Editing a minibinder against a YbaK domain protein

The target is a YbaK/aminoacyl-tRNA synthetase-associated domain-containing protein from the Patescibacteria group.

Target sequence: MSVSKKVLAYLDGKKVKYEVVPHRKVFTAYDLAQTLGEELNKIAKTLLVKVELPELKKSGKYYVVAVPASYRVDPAKIKKQLKAARVELAPERVFKQLGIEPGALSPFAGMHQLELLLDKTLLRTKKAIVRAGSLTESLRVAVKDLHKMEKAKVGVFGGKVAGLKLQVKVQKAKRKRGSGKGKKKGRKGKR

Starting binder: MSEDEKEDKKSLKRFIKIAKEELSPKQYKKFKKMMKKAKGKSARTKIYLILEFLDFNGVDIFYL

Predicted starting complex, target first:
């Protein structure tokens, strides 16, 4: 399955350069980084959040949030930056309303008439790898182009991940072999 | 069942186990509600819902 034609048309219409990066099926940025030989901080991850403002209690507004994959989206930081009353993960019904399959969310929020919250640490990366509706193809785009095309709000929206604890747990599950994962049969072993 | 689907189901079980082990009781209650609403969805769709939920709730899973 290739990158969404709708995403590519959006980028072409904005005259933004991109590179299609083919890879094996992966679900995590850790596996993508290993597969591509890339640093985790050069991969962006995205999340759809509902932000409730004090004066508009319960009506809420939806944002796409992009952070380096080495970070996690931090609701408390979003709350502070936007002076929000509450920040929540967007419910699945909103994805349906927007016509977005889970896992297909990209940082190109303008496609859905949404705003992008861009973590400032991602701007330290010249080009980032982003998901755009495919498990086997990603896009590489200049982060400055993403910032400009989306007129993104730049701020502190993520927290650095201590990482090691989860990596150890993933390693343990991998050693059980055949239990998870599907495994890397063949590959899991390693590449 | 295709090999691809078999891989997805194995990954789904792994991510559910991580959720059970890493989420607080309050967070896990919310997680279970989300999974109930996701009945009938493919394993792949469930994986993405879980990965987003885990990341948002401070479980460092490094999803895409």
């Amino acid at each position: 399955m290739s990158v969404s034609k709708k995403v590519l048309a959006y980028l072409d219409g904005k005259k933004v350069k991109y590179e299609v990066v083919p890879h094996r099926k992966v679900f995590t940025a850790y596996d993508l980084a290993q597969t591509l030989g890339e640093e985790l901080n050069k991969i962006a991850k995205t999340l759809l959040v509902k932000v409730e403002l004090p004066e508009l209690k319960k009506s809420g507004k939806y944002y796409v949030v992009a952070v380096p994959a080495s970070y996690r989206v931090d609701p408390a930081k979003i709350k502070k930056q936007l002076k929000a009353a509450r920040v929540e993960l967007a419910p699945e019904r909103v994805f349906k309303q927007l016509g977005i399959e889970p896992g297909a969310l990209s940082p190109f929020a303008g496609m859905h008439q949404l705003e992008l919250l861009l973590d400032k640490t991602l701007l330290r990366t010249k080009k980032a790898i982003v998901r755009a509706g495919s498990l086997t193809e990603s896009l590489r785009v200049a982060v400055k182009d993403l910032h400009k095309m989306e007129k993104a709000k730049v701020g502190v929206f993520g927290g650095k991940v201590a990482g090691l604890k989860l990596q150890v747990k993933v390693q343990k599950a991998k050693r059980k072999r055949g239990s998870g994962k599907g495994k890397k049969k063949g590959r899991k072993g390693k590449r | 069942m295709s090999e691809d689907e078999k891989e997805d189901k194995k990954s789904l079980k792994r991510f559910i186990k991580i959720a059970k082990e890493e989420l607080s009781p309050k967070q896990y209650k919310k997680f279970k509600k989300m999974m109930k609403k996701a009945k009938g969805k493919s394993a792949r769709t469930k994986i993405y819902l879980i990965l987003e939920f885990l990341d948002f709730n401070g479980v460092d899973i490094f999803y895409l």

All structures and outcomes here are computed, and none has been confirmed by experiment.

The first variant changes E to Q at position 52, in the binder's third helix, and its predicted affinity stands far above that of the starting design. The glutamate lay against target L47. Glutamine keeps that contact, reaches target L89 and hydrogen-bonds to the backbone of target L48. The binder resettles, and its D55 finds the backbone of target V73. A charge is probably costly among these leucines, where a neutral amide is easier to bury. This variant becomes the parent.

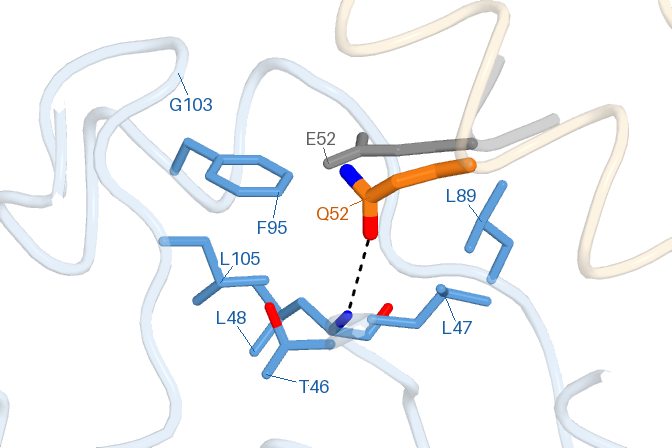
E to Q at position 52 near target L47, L48 and L89, with the old side chain gray, the new one orange and target residues blue. The close-ups each come from a single predicted structure, whose polar contacts are dashed; only those that persist from model to model count as bonds in the text.

For predicted binding, E to R at position 22, in the first helix, is harmful. Neither side chain holds a lasting contact, but binder Q52 loses its bond to target L48, and binder I61 leaves target S70 and V161. E22 paired with target K169 in the starting design, so a positive charge may be unwelcome here, though no direct contact explains the loss.

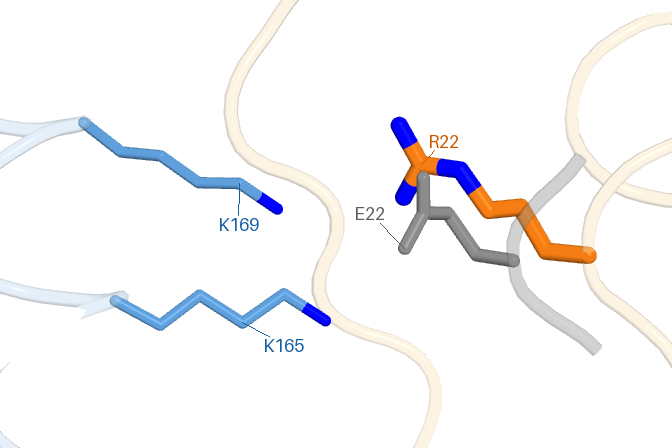
E to R at position 22, with target K165 and K169.

With L to M at position 51, in the third helix, modelled affinity comes out even with the parent's. Both side chains rest against target F27 and T28, so a flexible hydrophobic residue of similar size seems to do the same job. Leucine stays.

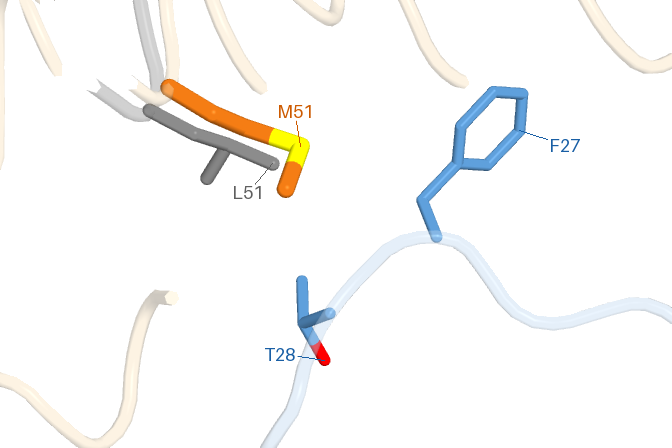
L to M at position 51, with target F27 and T28.

According to the prediction, D to W at position 60, in the binder's C-terminal loop, gives a variant that binds worse than the parent. The aspartate only grazed target V161, G163 and L164. Tryptophan lies against target L40 and L164 and hydrogen-bonds to the backbone of target A69. But the binder moves, losing the Q52 bond to target L48 and the backbone pairing of its L64 with target A29. The ring's local gains apparently cost more elsewhere.

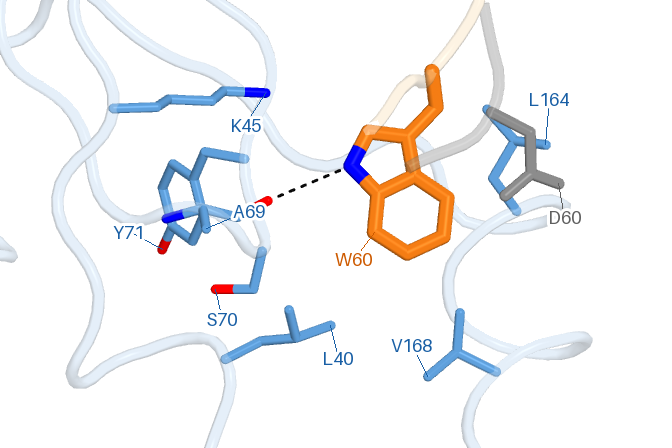
D to W at position 60, with target L40, A69 and L164.

Predicted affinity after D to Y at position 60 stands below the parent's. Tyrosine settles against target V161, but the binder again shifts, and its I61 comes off target S70. Either bulk or the loss of the negative charge could be responsible, and the aspartate stays.

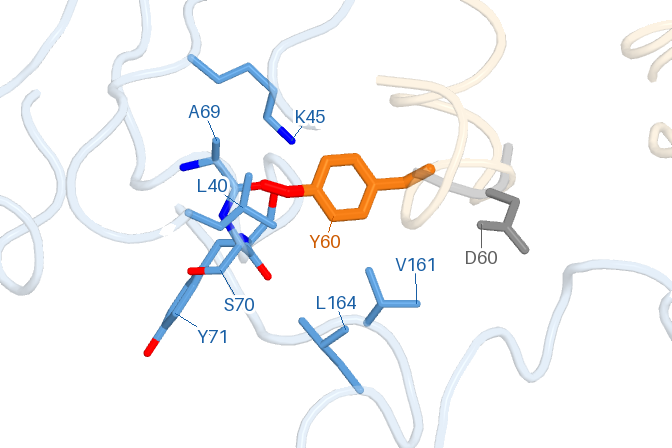
D to Y at position 60, with target S70, V161 and L164.

F to S at position 62, in the same loop, is computed to benefit binding. The phenylalanine leaned on target Y30, whereas serine merely brushes Y30, L40, A69, S70 and V161. As the binder repositions, its D8 and Y48 come against target F27 and its F15 and L51 leave that ring, while Q52 trades the backbone of target L48 for that of P102. Removing the bulky side chain may let the rest of the binder seat better. This variant, carrying Q52 and S62, is the new parent.

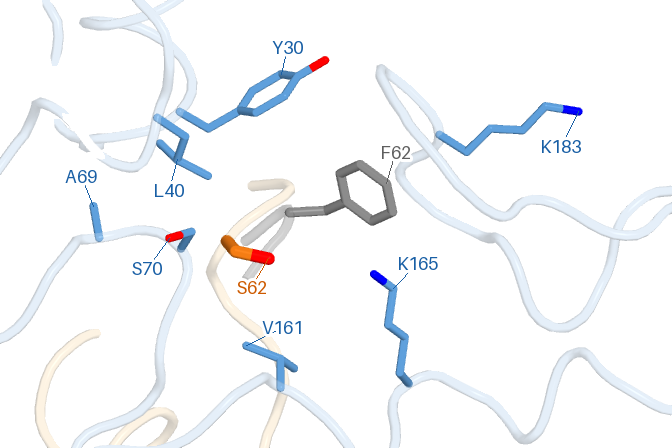
F to S at position 62, with target Y30, L40, A69, S70 and V161.

With L to N at position 51, predicted affinity comes out far behind the parent's. Leucine's contact with target T28 gives way to a hydrogen bond to the backbone of target F27. The binder shifts, its Y48 leaves the side chains of target F27 and L135, and its Q52 loses the bond to P102. Given that methionine was tolerated in the earlier parent, this site probably needs hydrophobic bulk more than a polar bond.

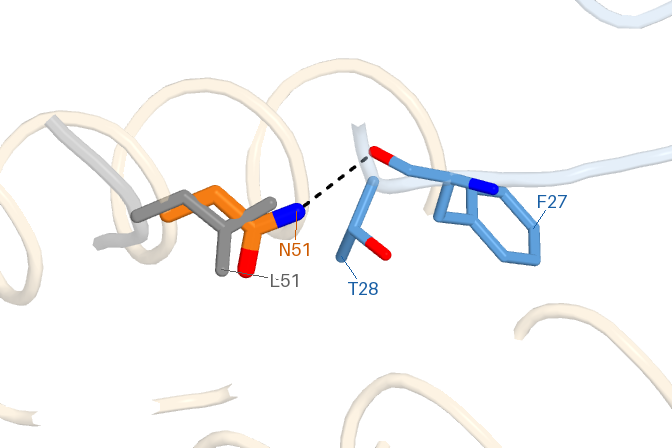
L to N at position 51, with target F27 and T28.

Changing K to N at position 37, in the second helix, gives a variant predicted to bind no differently from the parent. Lysine had no persistent partner, and asparagine only skims target E92. Binder L49 gains target F95, while Y48 loses target F27 and Q52 its bond to P102, to no net effect. The position looks peripheral, and the edit is not kept.

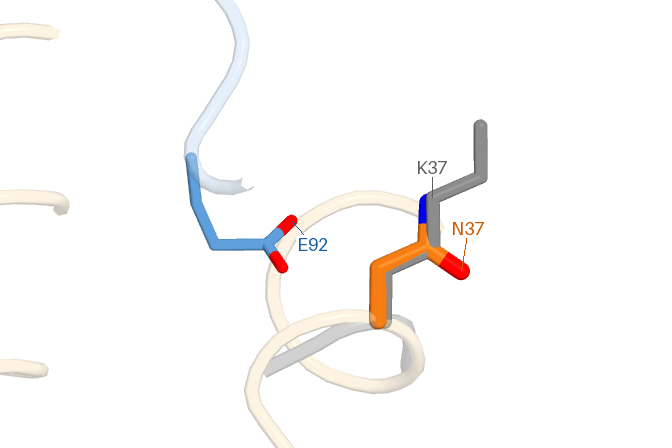
K to N at position 37, with target E92.

Modelled affinity after E to S at position 7, in the first helix, is level with the parent's. Glutamate lay along target K25 and formed a salt bridge with it, while serine hardly reaches it. Binder D4 and D8 also pair with that lysine, which may make this bridge dispensable. The parent is unchanged.

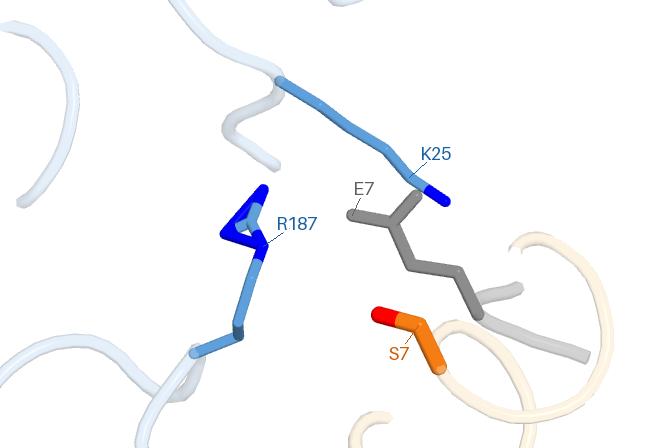
E to S at position 7, with target K25 and R187.

For predicted binding, D to N at position 60 is very harmful. Asparagine keeps the aspartate's contact with target V161 and adds a hydrogen bond to target K45. Yet the binder moves, and at its far end E7 no longer lies along target K25, nor D8 against F27. Since the two side chains are almost the same size, I suspect the charge matters, which would also fit tryptophan and tyrosine. The parent shows no salt bridge here, however, so this remains an inference.

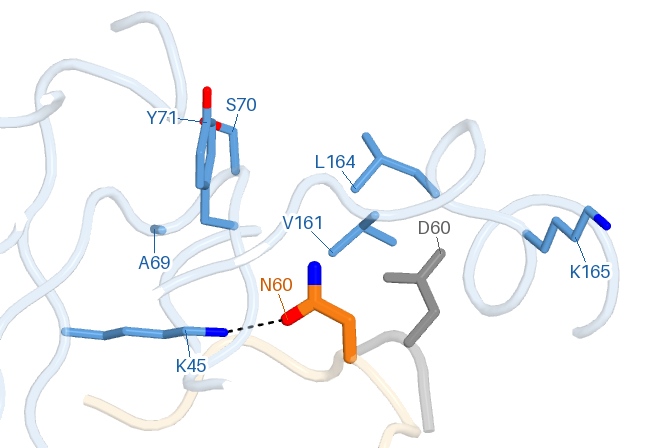
D to N at position 60, with target K45 and V161.

With L to Y at position 64, the binder's C-terminus, computed affinity falls far behind the parent's. Leucine made a backbone hydrogen bond to target T28, a residue that tyrosine only grazes. The binder shifts, regaining the contact of L51 with target F27 but loosening E7 from target K25 and D8 from F27. The larger ring may not fit where the terminus must sit to make that bond.

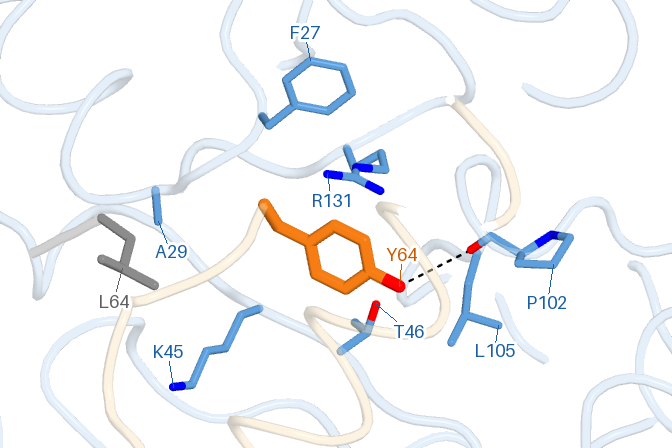
L to Y at position 64, with the old binder laid onto the new pose and target F27, A29 and K45 drawn.

According to the prediction, L to S at position 64 also weakens binding relative to the parent. Serine holds no lasting contact, so the bond to target T28 is gone. The binder moves, and its D8 and Y48 leave target F27. With both a larger and a smaller polar residue losing ground, leucine's shape and hydrophobicity seem to help position the backbone.

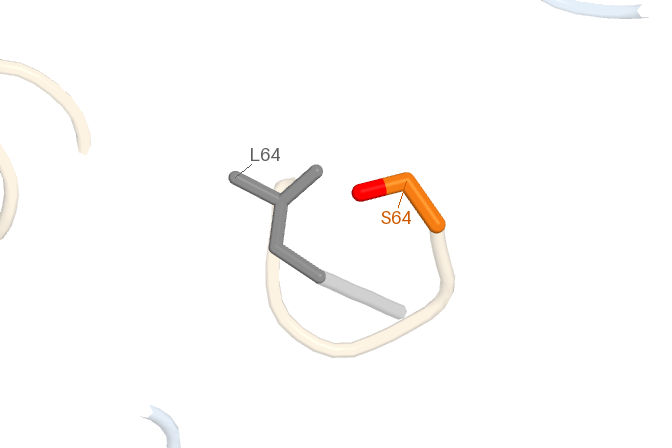
L to S at position 64, with the old binder laid onto the new pose and no target residue near enough to draw.

Predicted affinity after Q to M at position 52 stands level with the parent's. Methionine keeps the contact with target L47 and replaces the hydrogen bond to P102 with nonpolar contacts to target F95, P102 and L105. That suggests the earlier gain came mainly from removing glutamate's charge, with no particular hydrogen bond required. Glutamine is retained.

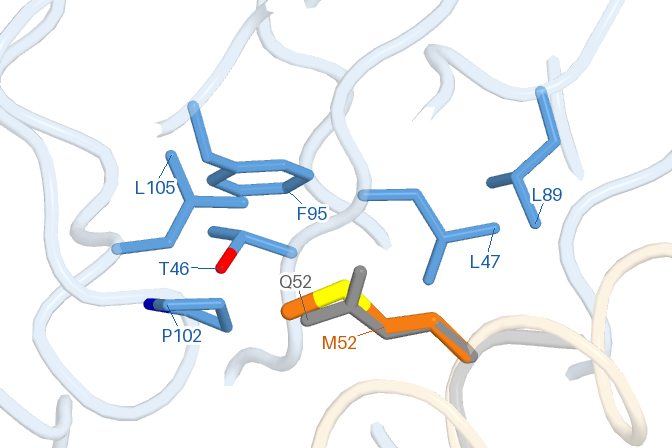
Q to M at position 52, with target L47, F95, P102 and L105.

S to D at position 62 is harmful to predicted binding. Where serine made only glancing contacts, aspartate forms a salt bridge with target K45. The binder shifts, with F15 and L51 returning to target F27 and D8 leaving it, a partial return to the arrangement seen with phenylalanine. A side chain that engages the target firmly here may pull the binder out of its better position.

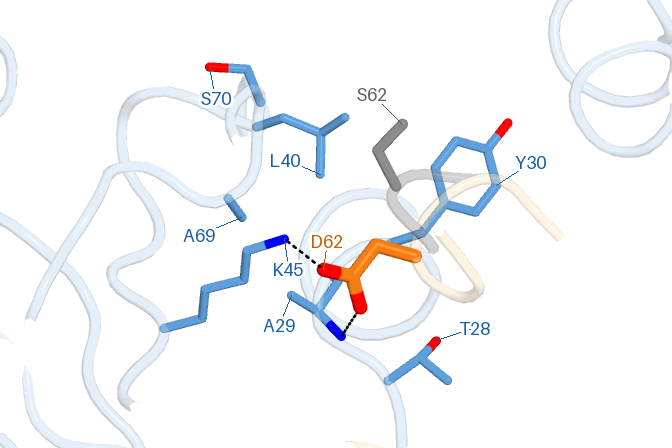
S to D at position 62, with target Y30, L40 and K45.

With L to V at position 51, modelled affinity comes out behind the parent's. Valine still touches target T28, but the binder tips so that its I61 and S62 meet target Y30, while F15 leaves target T28 and D8 leaves F27. The shorter, branched side chain probably fills this space less well than leucine or methionine.

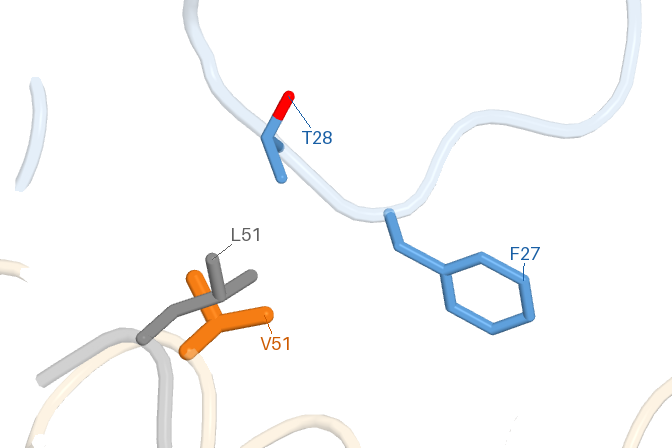
L to V at position 51, with target F27 and T28.

The best design overall carries E to Q at position 52 and F to S at position 62. It is predicted to bind far better than the starting design, and its interface is modelled with confidence.

Final binder: MSEDEKEDKKSLKRFIKIAKEELSPKQYKKFKKMMKKAKGKSARTKIYLILQFLDFNGVDISYL

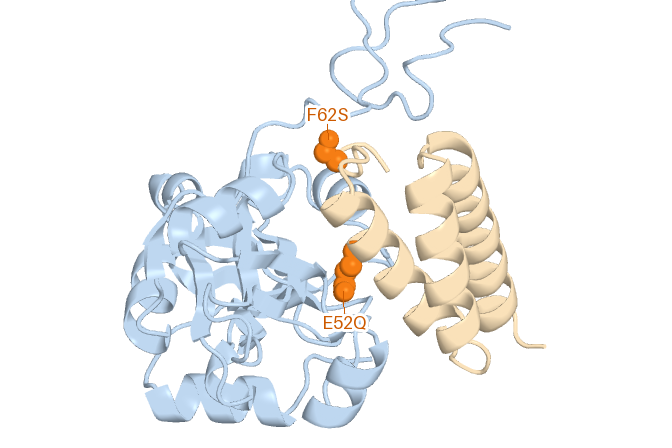
The final complex, with the target pale blue, the binder pale orange and the side chains changed from the start as orange spheres.

The predictions favor a binder whose third helix carries the interface with largely hydrophobic side chains. Binder I47 and Y48 cover target F27, with Y48 also reaching P102 and L135, while F53 and F56 meet the strand surface around target L89. Position 51 wants a long hydrophobic residue, leucine or methionine, and position 52 an uncharged one, glutamine or methionine. Around this core, binder D55 pairs with target K45, binder K41 with target E92, and the acids of the first helix with target K25, though E7 can be spared.

In the C-terminal loop, the predictions favor aspartate at position 60, a small neutral residue at 62 and leucine at 64. They disfavor glutamate at 52, arginine at 22, short or polar residues at 51, and aromatic rings at 60, 62 or 64. A new hydrogen bond or salt bridge is a poor guide by itself, since several variants gain one and still lose predicted affinity as the whole binder shifts.